Student: What surface does the binder cover? The target is a Phage-Barnase-EndoU-ColicinE5/D-RelE-like nuclease domain-containing protein from Helicobacter bilis, possibly just one domain of it.

Target: MILNGRDFSKSFEVMRAEIEARIGIKPIKEFGTNYAEHYHSGETAIVKLINEAQAHKESGVKGEFSGQVAGAFHRKELGDIDLVWGEVQGSGQQAKGYGLAKIIEKHLNAGDFKAFGEGEAGLINAMSEIIGKGKVITQKSGRKTIIYHKHGQIFKMGLKQNWHGNPTENKWIITAYNDKES

Starting minibinder, 71 residues: DPILDEVDRMIAELRKSTAPPDPRLIDVLKFIKVFLKIVKKNSSTKDAELIRRLDTRLDKLEGLFDKIMAQ

A model of the two together, with the target as the first chain:
Amino acid sequence: MILNGRDFSKSFEVMRAEIEARIGIKPIKEFGTNYAEHYHSGETAIVKLINEAQAHKESGVKGEFSGQVAGAFHRKELGDIDLVWGEVQGSGQQAKGYGLAKIIEKHLNAGDFKAFGEGEAGLINAMSEIIGKGKVITQKSGRKTIIYHKHGQIFKMGLKQNWHGNPTENKWIITAYNDKES
Amino acid sequence: DPILDEVDRMIAELRKSTAPPDPRLIDVLKFIKVFLKIVKKNSSTKDAELIRRLDTRLDKLEGLFDKIMAQ
Repeated sequence: MILNGRDFSKSFEVMRAEIEARIGIKPIKEFGTNYAEHYHSGETAIVKLINEAQAHKESGVKGEFSGQVAGAFHRKELGDIDLVWGEVQGSGQQAKGYGLAKIIEKHLNAGDFKAFGEGEAGLINAMSEIIGKGKVITQKSGRKTIIYHKHGQIFKMGLKQNWHGNPTENKWIITAYNDKES
Repeated sequence: DPILDEVDRMIAELRKSTAPPDPRLIDVLKFIKVFLKIVKKNSSTKDAELIRRLDTRLDKLEGLFDKIMAQ
């Protein structure tokens, strides 16, 4: 970030590293910059990643945006839960990928989270309520899924604890959606 | 303390703003405030001098924020 002709990017980098050291969190390098100032602050973590992804798009810099908030969410049974921007290819219902990018393109844009509010606010409320109030189940594969019932609808969040077969320290959000039976 | 020196440099830069509030100015203020709160929360309560130094800077930031928002 540049302000008054000064670039604060290095200062932020140093301060984020200090936060990581003090809380003992180890972000996954492949998920990009860890915005550590949003640790245990899931609502602001979502806003941060959306804003940084948009700024990247507007900058014209080559390549896709990459970013995360390690430990953005926390739940006793699951520990710290990482929010990742992830990847998305394609649009709408044809979208494929993982992370917040895919959740937005495929699920938020389809209206999946209207029971929680409109637009970005609905997304934020949905992810927070699913994590905070949902029932954790373990699938046969060992993966954790959080299931949340609201207004006769079923919402699910998928969690992973590996990246390309390598274990990760924290679970991370691969997807979240309204599980429509049709 | 190199981290607190960096915080002081950033605060000094923020005080130089004479234009109407830039959203990026507010973002930097919030970043420093959150940073100091996290460091304080994750510090030993036995390190009273560090906590005092963090609180001093938090007070400075709150004052600066109030001044900016009053413009």

Tutor: It covers a target helix bearing Phe12, Met15, Ile19 and Arg22, flanked by the N-terminal stretch and a loop around Glu37. The binder mainly uses its first two helices. All structures and binding effects here are computed, not measured.

Student: What happens when the binder takes V7K and I38M?

Tutor: The predicted effect is strongly negative. Binder Val7 sits at the edge of target Met15, and Ile38 rests on target Ile19 and Glu37. The mutant has no reliable pose, so contacts cannot say why.

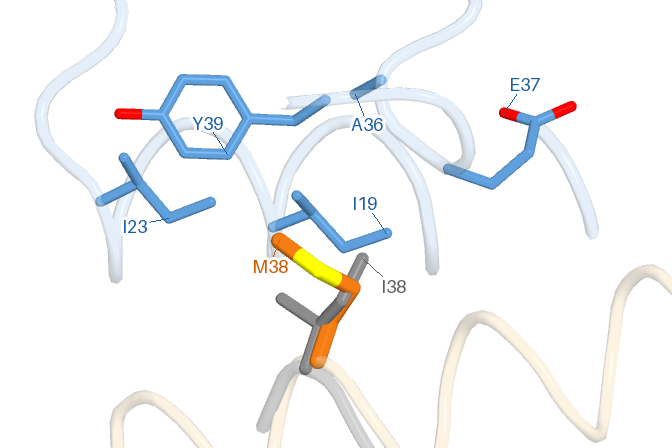
I38M near target Ile19 and Glu37, with the old side chain gray, the new one orange and target residues blue. Here and below, any dashes link polar atoms that lie close in one sampled model; the text follows the consensus of the predictions, so the two can differ.

Student: And V28I with V39D?

Tutor: They are predicted to be very harmful. Binder residue 28 trades target Met1 and Phe8 for Phe12, while Asp39 forms a salt bridge with target Arg22, where valine packs. But the pose shifts and binder Ile38 loses its packing, which may outweigh the charge pair.

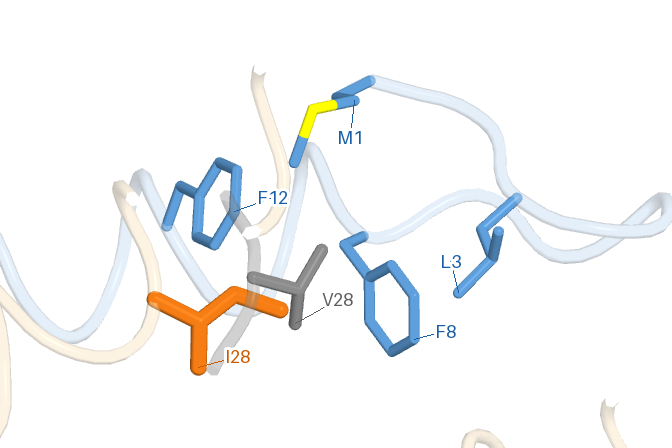
V28I near target Met1, Phe8 and Phe12.

Student: What about L14F and R24E?

Tutor: They are predicted to boost binding, and both carry forward into the running best. At the start of the binder's second helix, Arg24 touches target Met1 and hydrogen-bonds to Ile2's backbone; Glu24 instead lies against target Phe8. Binder residue 14 goes from grazing target Leu3 to no steady contact. Elsewhere, binder Glu6 gains target Val14 and Met15, and Ile38 gains Ile23, so the benefit may be indirect.

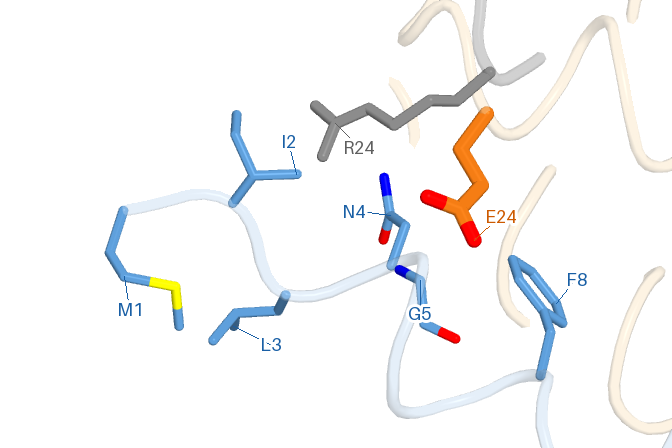
R24E near target Met1, Ile2 and Phe8.

Student: How do E13W and F35T compare with that?

Tutor: Binding is far less likely, by the model. The pose shifts, with binder residue 13 leaving target Phe8 for Ile19 and Ile23. Binder Phe35 covers target Met15, Glu18 and Ile19, whereas small, polar Thr35 holds no lasting contact, probably giving up hydrophobic burial.

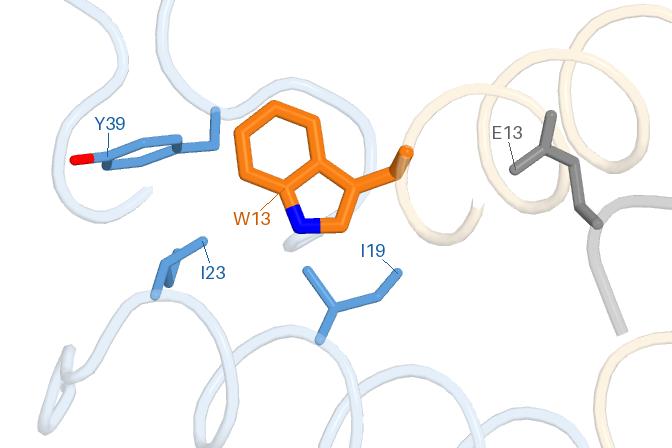
E13W near target Ile19 and Ile23, with the old binder laid onto the new pose.

Student: Suppose we take E24H and F35I?

Tutor: The predicted effect is very negative. Binder residue 24 moves from target Phe8 to Leu3. Ile35 keeps target Met15 and Ile19 but misses Glu18, hinting that hydrophobicity alone cannot replace a broad ring.

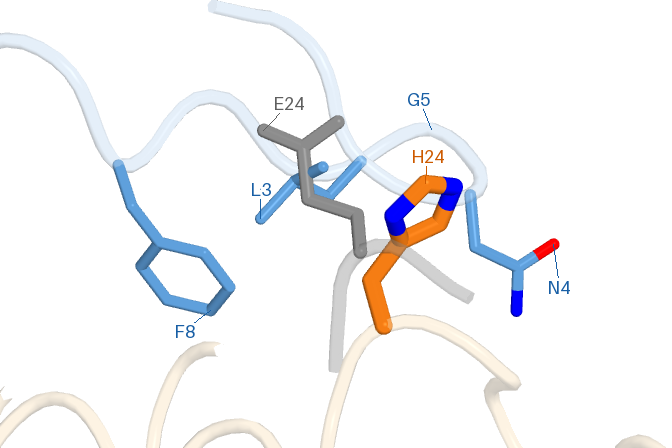
E24H near target Leu3 and Phe8.

Student: What do V34F and S43T do?

Tutor: They are predicted to diminish binding. Binder Val34 touches target Glu37; Phe34 adds Ile19 and Tyr39. However, binder Ile38 loses Ile19, so the ring may compete with its neighbour. Binder residue 43 only skims target Arg22 either way.

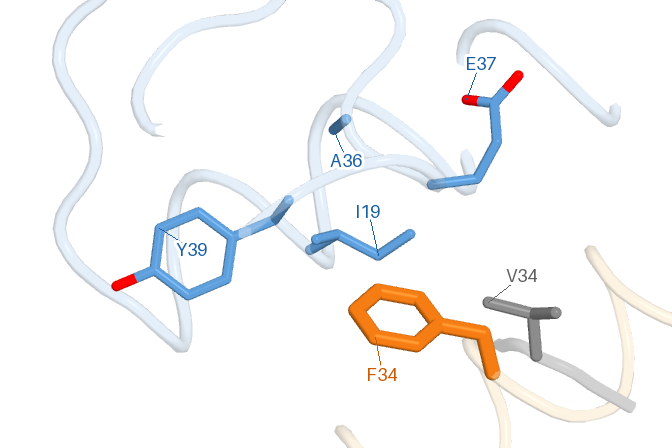
V34F near target Ile19, Glu37 and Tyr39.

Student: And V34R with I38L?

Tutor: This step is predicted to be helpful, and both mutations join the running best. Binder Arg34 reaches beyond target Glu37 to His38; its positive charge may suit the glutamate, though no salt bridge appears. Leu38 keeps target Ile19 and Glu37 and exchanges Ile23 for Tyr39, plausibly a better fit against the loop. Binder Glu13 gains hydrogen bonds to target Asn4, but it does so in the previous step too, so those alone cannot explain the gain.

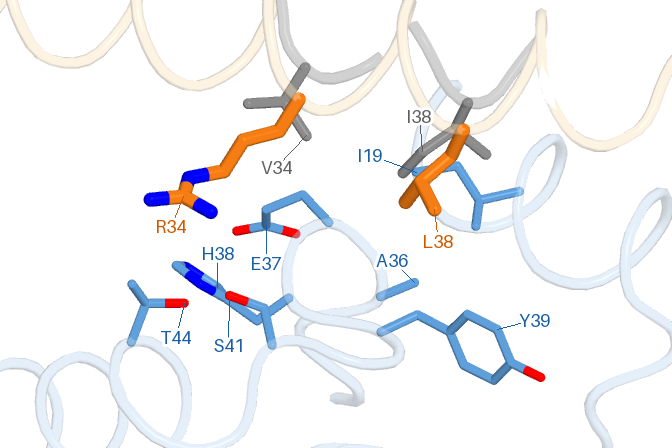
I38L and V34R near target Ile19, Glu37, His38 and Tyr39.

Student: How about I3F and F35L?

Tutor: They are predicted to diminish binding sharply. In the binder's first helix, Phe3 adds target Ile19 to isoleucine's Met15 and Glu18. Leu35 swaps target Glu18 for Glu37, and binder Val7 loses Met15. Moving the ring from one helix to the other may upset their shared packing.

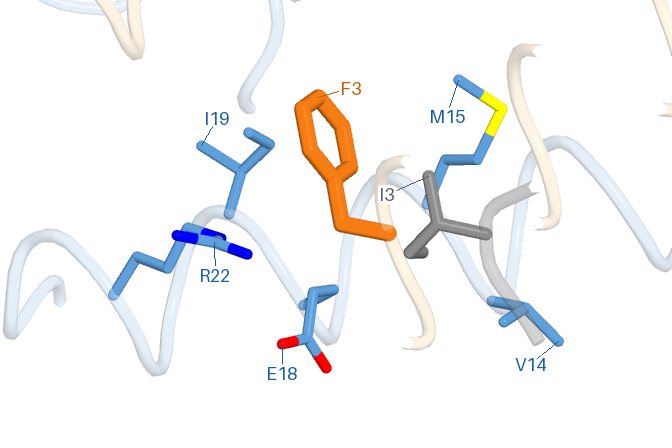
I3F near target Met15, Glu18 and Ile19.

Student: What comes of F31I and L38V?

Tutor: The model makes binding much less likely. Binder Phe31 spans target Phe12, Met15, Arg16 and Glu37; Ile31 keeps only Phe12 and picks up Met1. Shorter Val38 misses target Tyr39. Both plausibly leave hydrophobic surface poorly covered.

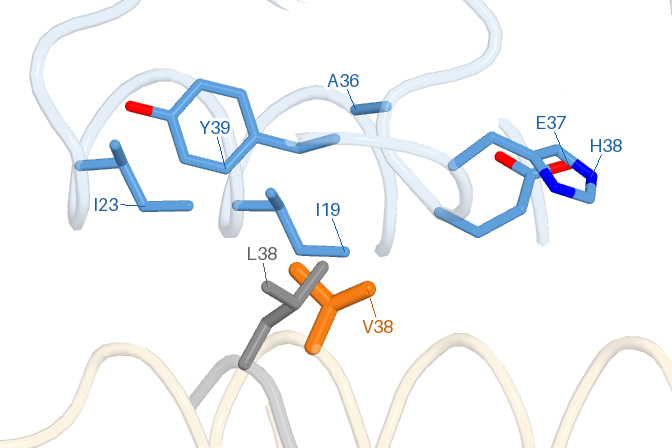
L38V near target Ile19, Glu37 and Tyr39.

Student: And V7A with F31T?

Tutor: They are predicted to be very harmful. Binder Ala7 scarcely reaches target Met15, on which valine packs. Thr31 retains target Phe12 and Glu37 but loses Met15 and Arg16. Thinner cover over the methionine is a likely cost.

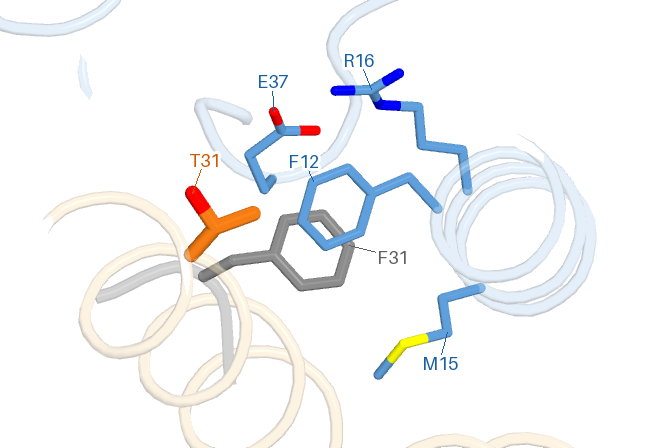
F31T near target Phe12, Met15, Arg16 and Glu37.

Student: What if F31T comes with F35L?

Tutor: The predicted effect is strongly negative. Binder Thr31 again loses target Met15 and Arg16, while Leu35 leaves Glu18 for Phe12 and Glu37. Leucine seems to lean toward the vacated space without making up for the rings.

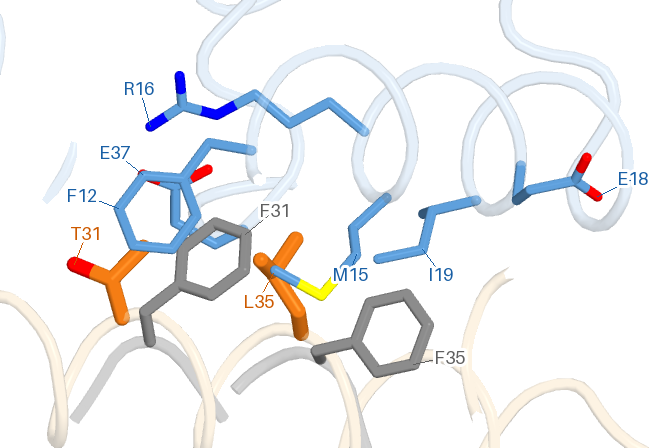
F35L and F31T near target Phe12, Met15, Ile19 and Glu37.

Student: And I3F with F31T?

Tutor: They are predicted to be harmful, though less so than the other F31T pairs. Binder Phe3 gains target Ile19, while Thr31 gives up Met15 and Arg16. The added ring might offset some loss, but the pairing cannot establish that.

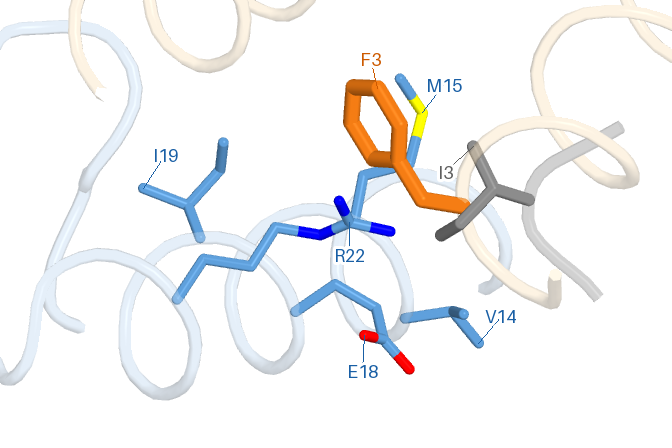
I3F near target Met15, Glu18 and Ile19.

Student: How does I3F fare with L38V?

Tutor: Binding is far less likely, by the model. Here binder Phe3 touches only target Met15 and Glu18, as isoleucine does, and Val38 loses Tyr39. Binder Glu13 also loses target Leu3 and a hydrogen bond to Asn4, suggesting that the disturbance spreads.

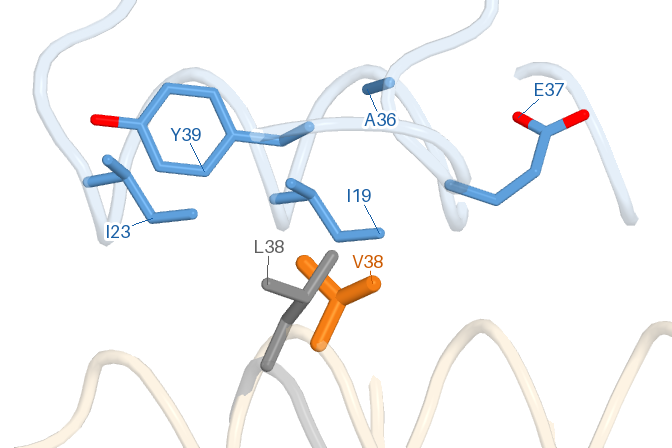
L38V near target Ile19, Glu37 and Tyr39.

Student: What about V28R and F31W?

Tutor: They are predicted to diminish binding greatly. Binder Arg28 presses on target Met1 and Phe12, which valine merely brushes. Trp31 keeps phenylalanine's partners and adds a hydrogen bond to target Glu37. Yet binder Asp22 and Leu25 lose target Leu3, so the extra bulk may push that edge away.

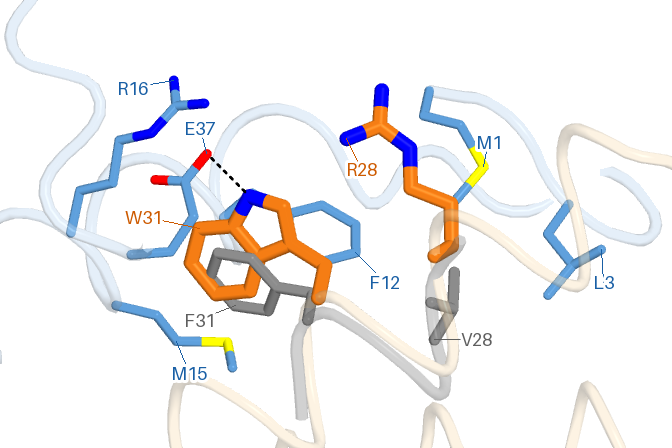
F31W and V28R near target Met1, Phe12, Met15 and Glu37.

Student: And E13D with D27F?

Tutor: The predicted effect is very negative. Binder Asp13 keeps the salt bridge to target Arg6 but loses glutamate's hydrogen bonds to Asn4 and packing on Leu3 and Phe8, presumably being too short. Binder residue 27 adds target Phe12 to its Met1 contact, apparently without compensating.

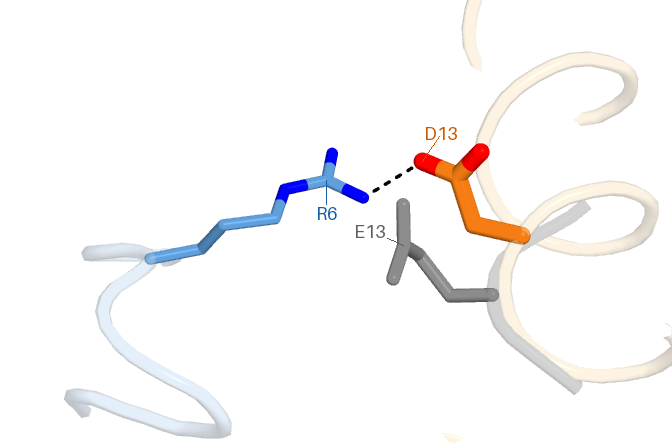
E13D near target Arg6, with the old binder laid onto the new pose.

Student: What do E13R and F35H bring?

Tutor: They are predicted to be highly harmful. Binder Arg13 hydrogen-bonds to target Asp7's backbone but loses Asn4 and Arg6, whose like charge may repel it. His35 hydrogen-bonds to target Met15's backbone and loses Glu18; a polar ring probably suits this greasy patch less well.

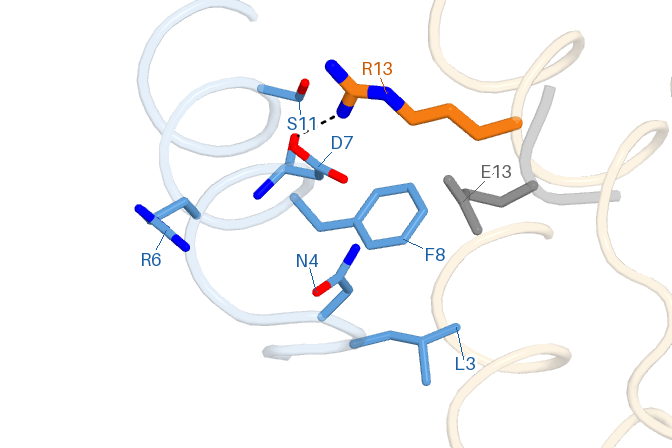
E13R near target Asn4, Arg6, Asp7 and Phe8.

Student: And V28H with F31W?

Tutor: The model makes binding much less likely. Binder His28 lies more fully against target Met1 and Phe12 than valine does, and Trp31 again hydrogen-bonds to Glu37. Binder Asp22 loses target Leu3, and Asn42 its hydrogen bond to Arg22. Crowding is plausible, but neither mutation can be singled out.

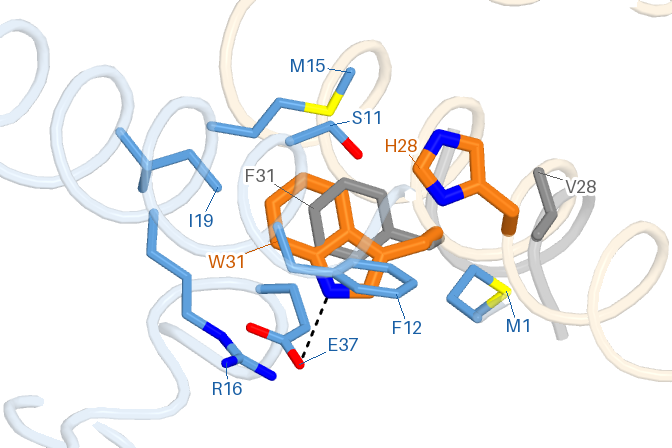
F31W and V28H near target Met1, Phe12, Met15 and Glu37.

Student: Which design is best overall?

Tutor: The one carrying L14F, R24E, V34R and I38L. It is predicted to bind far better than the start, and its modelled interface is confident.

Its sequence: DPILDEVDRMIAEFRKSTAPPDPELIDVLKFIKRFLKLVKKNSSTKDAELIRRLDTRLDKLEGLFDKIMAQ

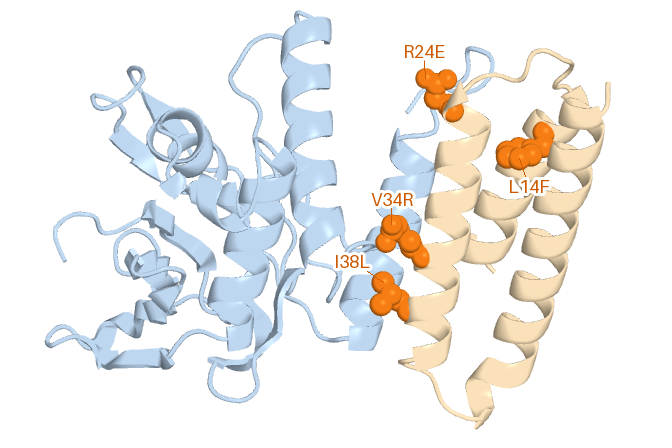
The whole final complex, with the target pale blue, the binder pale orange and side chains that differ from the start as orange spheres.

Student: So what does this target want from a binder?

Tutor: Mutations come in pairs, so individual preferences are inferences. The predictions favor a hydrophobic centre: binder Phe31 and Phe35 over target Phe12, Met15 and Ile19, supported by Ile3, Val7, Met10 and Ile32. At the target's loop, they favor long, positive Arg34 against Glu37 and His38, with Leu38 reaching Tyr39.

At the edges, they favor binder Glu13, acidic and long enough for both target Arg6 and Asn4, and Glu24 beside target Met1. Binder Val39, Asn42 and Asp47 surround target Arg22.

They disfavor replacing either central phenylalanine, shrinking binder residue 38, enlarging residue 28, adding a ring at 3 or 34, and shortening Glu13 or reversing its charge. A new hydrogen bond or salt bridge appears to be a poor trade for established packing.